# Mutations in a minibinder against a VOC domain protein

The target is a VOC domain-containing protein from Actinomycetota.

Target sequence: MPRTIFVDLPVEDLDASRAFSTALGSSVDPRCSDDSAACVVVDETICVMLLTRARSSDSITGEVGDPGATEVISALSASSREEVGDLLARALGADGQPWRPVMDEDSVYGASVQEPDGHVWEFFVMGAPVMEAPAT

Starting binder: PRFPVSPGERFVAHIRGTPDEIAALFAELAARATVLRRSVRRRRNHTSTRLALRTPDGRDLEIFLIDWGDEAELLIYVD

Predicted structure:
């Protein structure tokens, strides 16, 4: 039985973050969504729970992270260089910002964006057939 | 430079180069179309320029110039 990952991300404006996610091609599962949380289905086994900052604060013992600081980069594999470009264009069109210059190496092609709440996403395709490594 | 595709066909191109090369391609594409909207966002490490364009044959597309200073990227997107 494959594991499923749920990544919880605090957001300031849930409607805006939901729109960003759907622009990238993800869907929202209404069964696990409400006024303070959106369940974003990125892939069959990859989910993101977008939480209002208030709900995030209620779920932890400490402070919700500063949007201006980067602790995590969420890297998603893509099927082709064309898909990497497509995801980048969709993100920029949905109020995202370029994060770093495109990585174009012999074995990896990758692009990165920062969504309005400061969360960083990377999209990459690998040339190596036996392993997938996250882009750096 | 990359040109518009047939009506109804999705298309994306992502090209990197020097700022001068990319700016020239960006300007050439813009000159062949009607600019519907333009926005510029300036950040510490890059400037991005977005144009919404309409080609003479009526197709809408967006192009992005991302200038990192020592390199740049052109992104062309037709939904």
């Amino acid at each position: 039985m494959p594991r499923t990952i749920f990544v919880d991300l605090p957001v300031e404006d849930l409607d805006a973050s939901r729109a960003f996610s759907t622009a990238l091609g993800s869907s929202v599962d209404p069964r696990c969504s409400d006024d303070s949380a959106a369940c974003v289905v990125v892939d069959e086994t990859i989910c993101v729970m977008l939480l209002t900052r208030a709900r995030s604060s209620d779920s932890i013992t400490g402070e919700v992270g500063d949007p201006g600081a980067t602790e995590v980069i969420s890297a998603l594999s893509a099927s082709s260089r064309e898909e990497v470009g497509d995801l980048l264009a969709r993100a920029l069109g949905a109020d995202g910002q370029p994060w770093r210059p495109v990585m174009d190496e012999d074995s990896v092609y990758g692009a990165s964006v920062q969504e309005p709440d400061g969360h960083v996403w990377e999209f990459f395709v690998m040339g190596a057939p036996v392993m997938e490594a996250p882009a750096t | 430079p990359r040109f518009p595709v047939s009506p109804g066909e999705r298309f994306v191109a992502h090209i990197r180069g020097t700022p001068d090369e990319i700016a020239a391609l960006f300007a050439e594409l813009a000159a062949r179309a009607t600019v519907l909207r333009r926005s510029v966002r300036r950040r510490r490490n890059h400037t991005s320029t977005r144009l919404a364009l309409r080609t003479p044959d009526g197709r809408d597309l967006e192009i992005f110039l991302i200038d990192w200073g020592d390199e740049a990227e052109l992104l062309i997107y037709v939904d």

All structures and binding changes are computed rather than measured, reflecting how a predictive model judges each variant's interface.

## Strands facing the target's long loop

Mutating binder Arg43 to Phe lowers predicted affinity relative to the template, the best design so far and here the starting sequence. Both side chains rest against target Gln97. Binder His46 gains a hydrogen bond to the backbone of target Pro98, but binder Arg41 loses its salt bridge to target Asp95, perhaps a poor exchange.

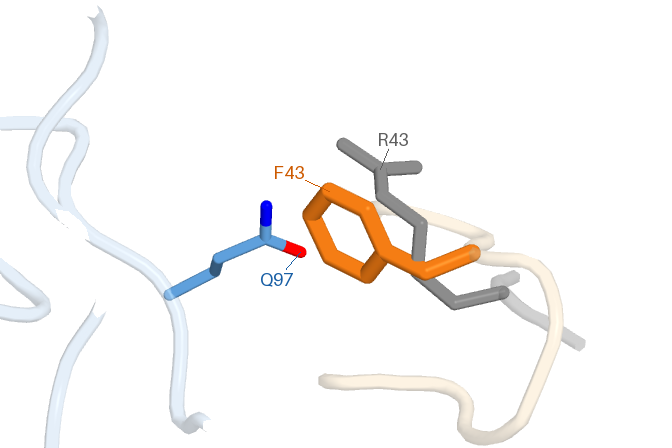
Arg43 to Phe beside target Gln97, with the old side chain in gray, the new in orange and target residues in blue. In every panel, a dashed line is a polar contact in that particular model; a bond that most other predictions lack is treated as absent in the text.

Binder Glu73 to Tyr scores far below the template. The glutamate lies against target Val102 and hydrogen-bonds to its backbone, an arrangement that a bulky ring may disrupt. The mutant cannot be placed reliably, so its contacts are unknown.

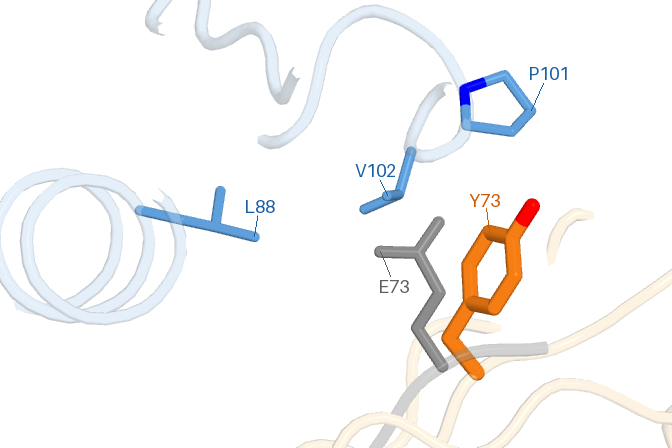
Glu73 to Tyr, with target Leu88, Pro101 and Val102.

With binder His14 to Lys, predicted binding is much weaker. Histidine contacts target Val102 and hydrogen-bonds to target Tyr109. The new pose is again uncertain, but a flexible, charged side chain plausibly suits this largely nonpolar spot poorly.

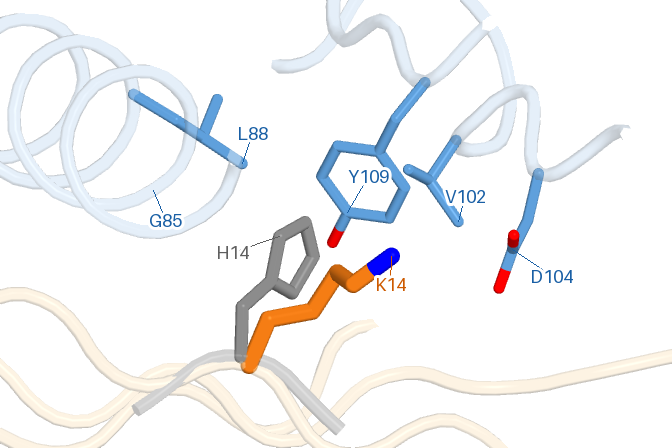
His14 to Lys, overlaid on the template's pose, near target Leu88, Val102 and Tyr109.

## The binder's N-terminal loop

Changing binder Pro1 to Ser leaves predicted affinity about the same. Neither residue makes a persistent contact with the target, and the mutation is not kept.

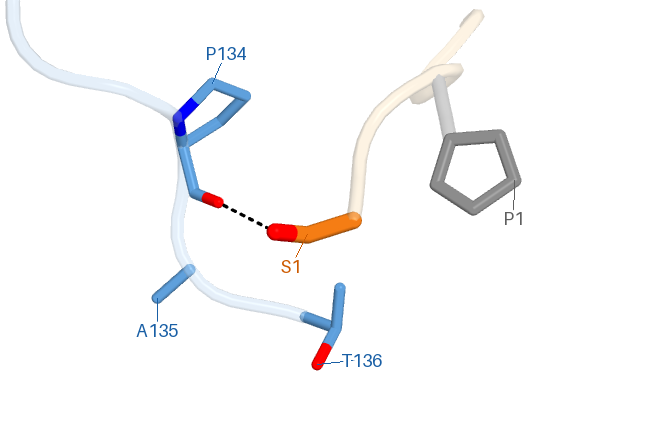
Pro1 to Ser, with the old binder overlaid on the new pose, near target Pro134, Ala135 and Thr136.

Binder Glu9 to Leu scores level with the template and is also left behind. The glutamate has no regular partner, and leucine only grazes target Asp86. The binder shifts, bringing its Phe3, Val5 and Phe11 to the target helix while its Val12, Arg16 and Arg50 lose contacts, so gains and losses may cancel.

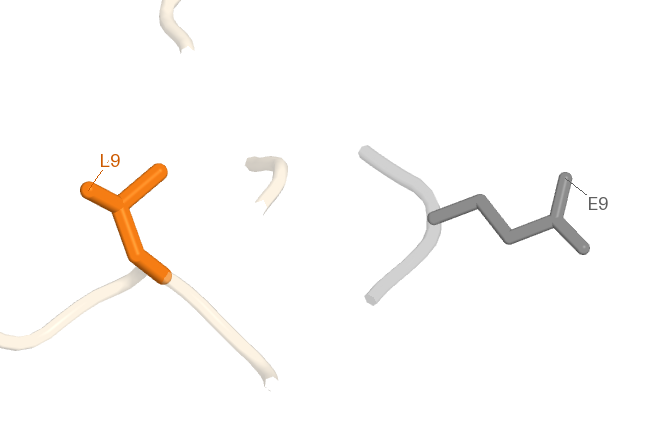
Glu9 to Leu, with the old binder overlaid on the new pose and no target residue close enough to draw.

## The sheet across the target's helix and loop

Predicted affinity rises when binder His14 to Ile is combined with Leu75 to Val, and this mutant becomes the template. Ile14 gives up the hydrogen bond to target Tyr109 for light contact with target Gly85, Leu88, Val102 and Tyr109. Val75 meets target Ala89 and Leu92, where leucine met Gly85, Leu88 and Ala89. Both new residues are nonpolar and β-branched, which may suit both the strands and this hydrophobic patch, but their contributions cannot be separated.

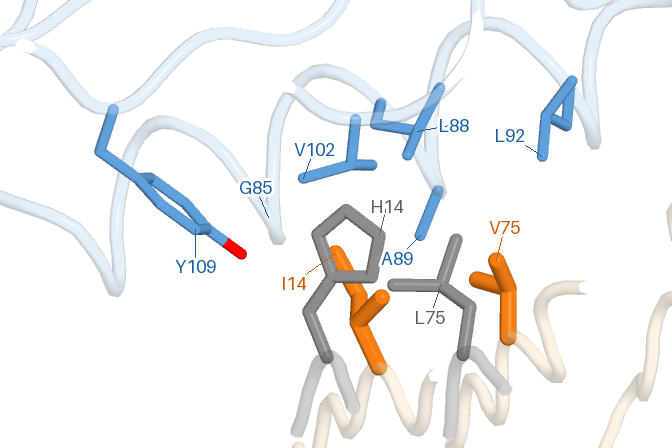
His14 to Ile and Leu75 to Val, with target Gly85, Leu88, Ala89, Leu92, Val102 and Tyr109.

The binder mutant carrying Arg16 to Phe and Glu73 to Leu scores far below the new template, and no dependable complex emerges. Nonpolar side chains can reproduce neither the salt bridge from Arg16 to target Asp104 nor the hydrogen bond from Glu73 to the backbone of target Val102. Either loss could matter.

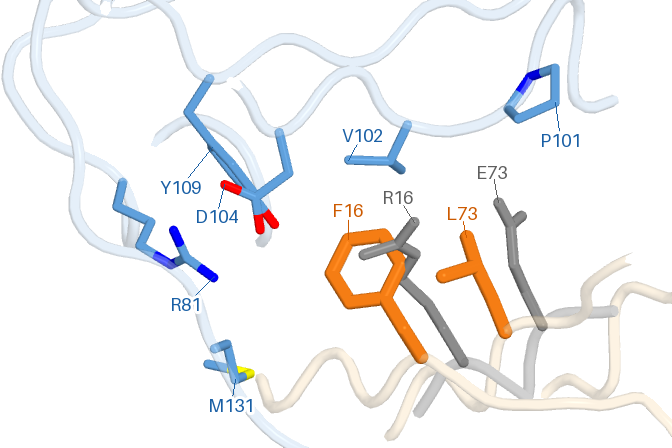
Arg16 to Phe and Glu73 to Leu, near target Pro101, Val102, Asp104 and Tyr109.

On this template, binder Arg43 to Phe again weakens predicted binding. The ring stays against target Gln97 but cannot make arginine's hydrogen bond to target Gln114, and binder Arg41 loses contact with Gln97. The bond from binder His46 to the backbone of target Pro98 reappears, apparently without compensating.

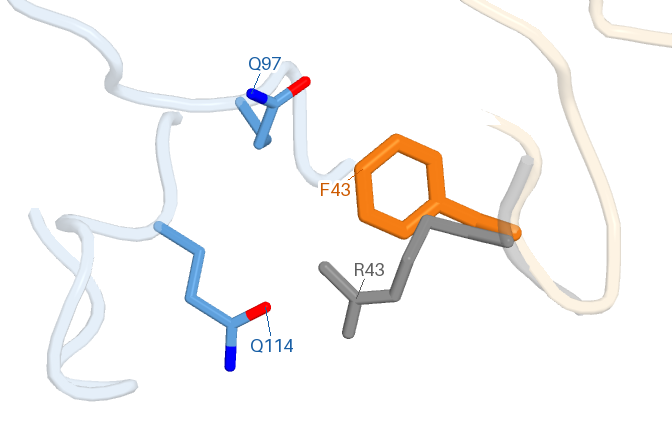
Arg43 to Phe, with target Gln97 and Gln114.

Together, binder Val12 to Ala and Tyr77 to Gln strengthen predicted binding, and both are carried forward. Ala12 retains contact with target Asp86 while releasing Gly85 and Ala89. Gln77 keeps tyrosine's contact with target Ala89 and adds a hydrogen bond to Asp86. Binder Ile14 settles against target Leu88 and Val102, and binder Arg41 regains its salt bridge to target Asp95. The smaller pair may let the sheet sit more snugly on the helix.

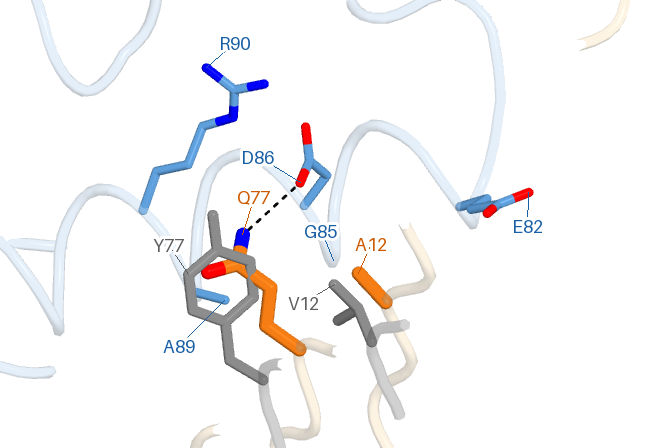
Val12 to Ala and Tyr77 to Gln, near target Gly85, Asp86 and Ala89.

With binder Glu73 to Leu alone, predicted affinity falls sharply. Leucine still touches target Val102 but loses both the backbone hydrogen bond and the contact with target Pro101. Hydrophobic contact with Val102 appears insufficient here.

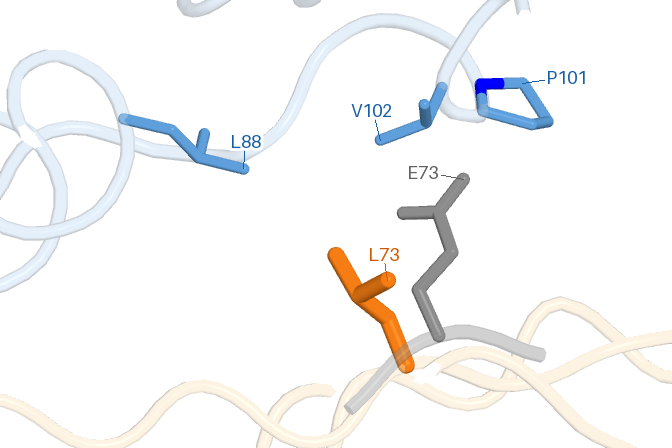
Glu73 to Leu, with target Leu88, Pro101 and Val102.

Pairing binder His46 to Met with Trp68 to Phe gives weaker predicted binding. Histidine rests on target Pro98, whereas methionine only brushes Pro98 and Trp99. Tryptophan spans the target loop from Pro98 to Pro101, and the smaller phenylalanine misses Trp99. Reduced coverage of the loop by either residue could be responsible.

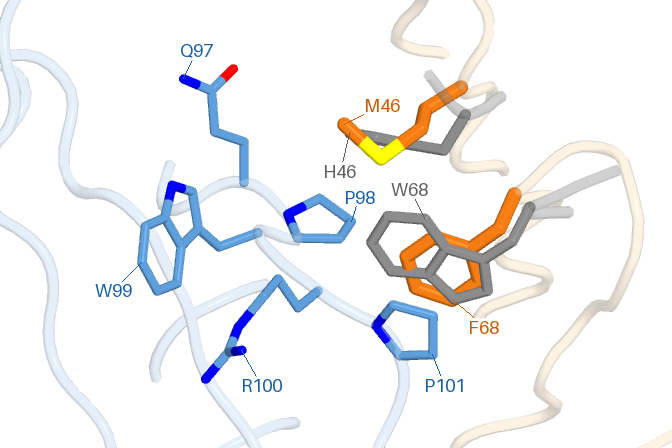
His46 to Met and Trp68 to Phe, along target Gln97 through Pro101.

Binder Val75 to Phe causes a large fall in predicted affinity. The ring keeps target Leu88 and reaches Leu92 and Val102, but gives up Ala89, while binder Ile14 loses its own contact with Leu88. This suggests crowding, consistent with the earlier gain when valine replaced leucine as part of a pair.

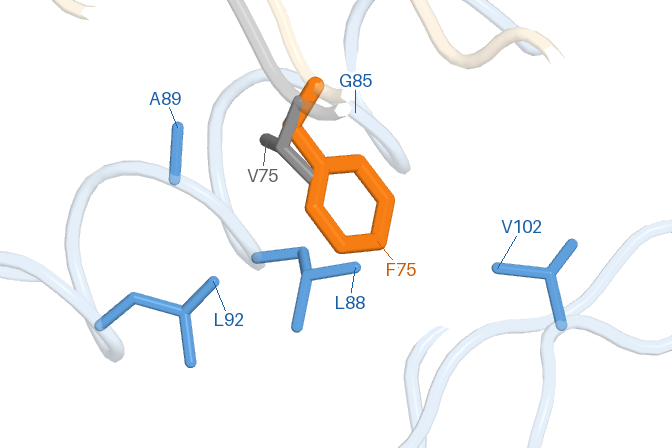
Val75 to Phe, among target Leu88, Ala89, Leu92 and Val102.

A mutant with binder Phe11 to Leu and Ala12 to Asp scores below the template. The faint contact of Phe11 with target Glu82 and the contact of Ala12 with target Asp86 disappear, and Asp86 also loses its bonds to binder Arg10 and Gln77. Repulsion between the new aspartate and this acidic stretch of helix is a plausible cause. New contacts from binder Ala13 and Arg50 do not offset the change.

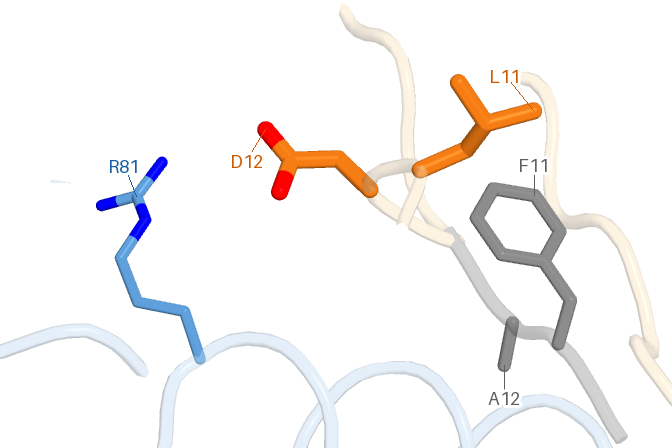
Phe11 to Leu and Ala12 to Asp, with the old binder overlaid on the new pose, near target Arg81.

Predicted binding is far weaker with binder Ile14 to His plus Arg41 to Lys. Histidine recovers the hydrogen bond to target Tyr109 but loses contact with Gly85, and binder Glu73 leaves target Pro101. Lys41 lies against target Gln97 instead of pairing with Asp95, which now pairs with binder Arg50. The result fits a nonpolar preference at position 14, though the lysine may contribute.

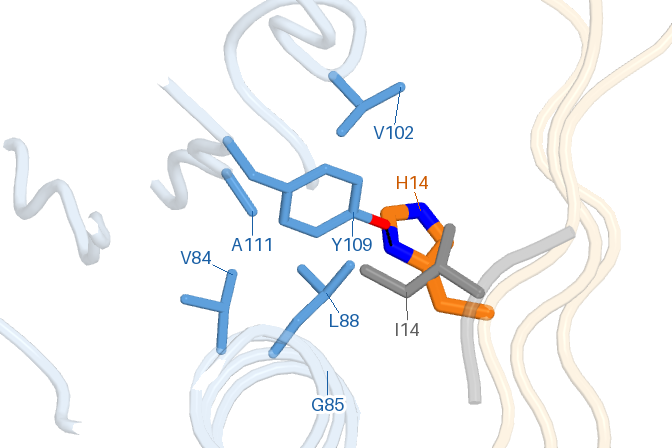
Ile14 to His, near target Gly85, Leu88, Val102 and Tyr109.

## The helix flank and the target's loop prolines

Binder Phe11 to His lowers predicted affinity. Both rings merely skim target Glu82, so the contacts do not explain the difference.

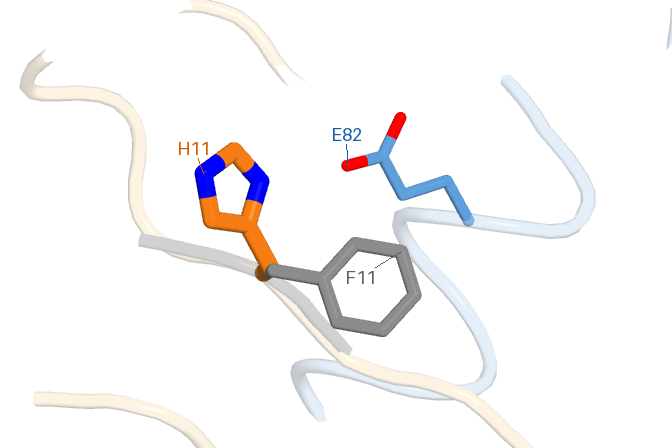
Phe11 to His, beside target Glu82.

Binder Ser48 to Val scores above the template and is adopted. Serine scarcely reaches target Pro98, whereas valine sits against its ring, and binder Phe64 gains contact with target Gly93. The benefit belongs to this single mutation and probably comes from matching a nonpolar side chain to the proline's hydrocarbon face.

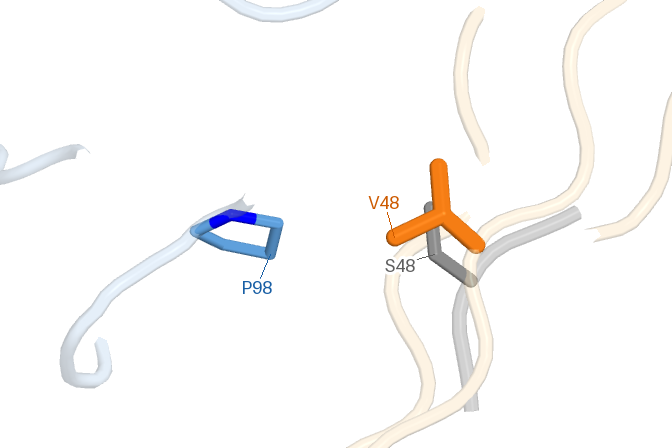
Ser48 to Val, beside target Pro98.

When binder Arg43 to Phe accompanies Gln77 to Leu, predicted affinity falls. Phe43 still touches target Gln97, and Leu77 meets target Ala89 and Arg90, but the hydrogen bonds to Gln97 and Asp86 are gone. Among other rearrangements, binder Phe64 comes away from target Ala89 and Gly93. Both sites may prefer hydrogen-bond donors, although Phe43 was unfavorable by itself earlier, leaving the effect of Leu77 uncertain.

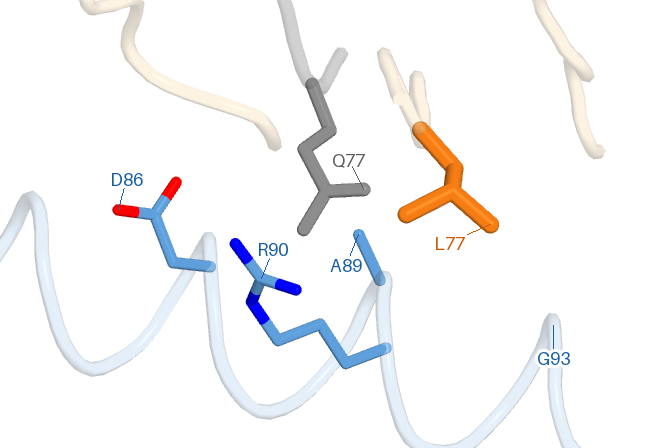
Gln77 to Leu, with target Asp86, Ala89, Arg90 and Gly93.

Combining binder Glu9 to Leu with Glu73 to Asp makes predicted binding much weaker. Leu9 gains contact with target Glu83 and Asp86. Asp73 keeps the hydrogen bond to the backbone of target Val102 but no longer touches Pro101, and binder Arg43 loses its hydrogen bond to target Gln97. Because Leu9 was neutral in the starting design, the shortened side chain at position 73 is the likelier cause.

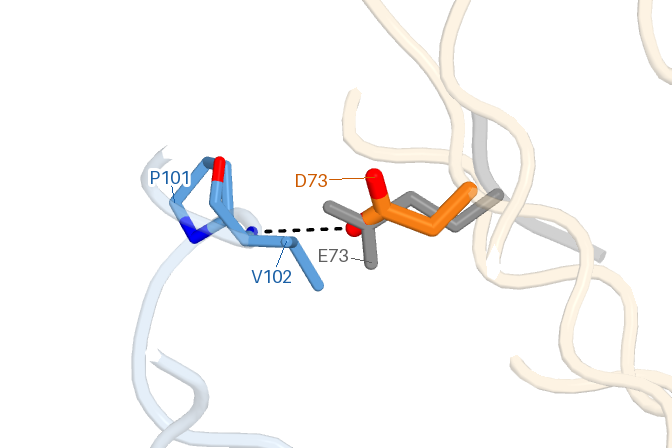
Glu73 to Asp, with target Pro101 and Val102.

## The whole interface

The best design carries Val12 to Ala, His14 to Ile, Ser48 to Val, Leu75 to Val and Tyr77 to Gln. It scores far above the starting binder, and its interface is predicted with confidence.

Final binder: PRFPVSPGERFAAIIRGTPDEIAALFAELAARATVLRRSVRRRRNHTVTRLALRTPDGRDLEIFLIDWGDEAELVIQVD

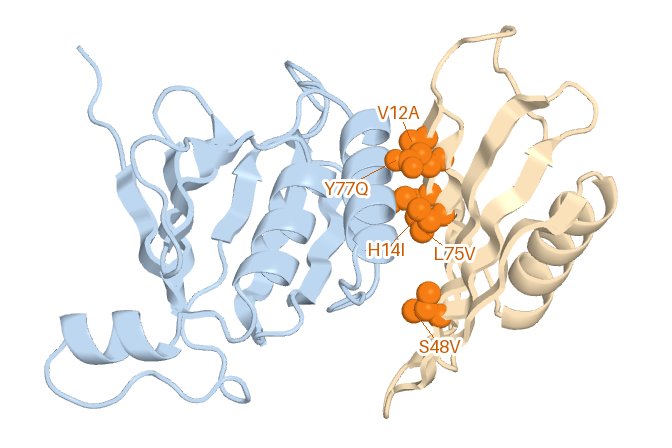
The final complex, with the target in pale blue, the binder in pale orange and side chains that differ from the start as orange spheres.

The predictions favor a sheet with compact side chains against the target helix: binder Ala12 at target Asp86, Ile14 at target Gly85, Leu88 and neighboring Val102, and Val75 at target Leu88 and Ala89. These residues entered in paired mutations, so their individual benefits are inferred. Along the target loop, the predictions favor nonpolar cover for Pro98 from binder Val48, alongside His46 and Ile66, with the broad ring of binder Trp68 extending to target Pro101.

Around this core, the favored residues are polar. The clearest preference is for binder Glu73, which hydrogen-bonds to the backbone of target Val102 and is long enough to touch Pro101. Binder Arg10 and Gln77 engage target Asp86, Arg16 pairs with target Asp104, and Arg41 and Arg43 hydrogen-bond along target Asp95 through Gln97. On the binder, the predictions argue against replacing Glu73 and against phenylalanine at 43 or 75, lysine at 14, histidine at 11 and, more tentatively, an acidic residue at 12.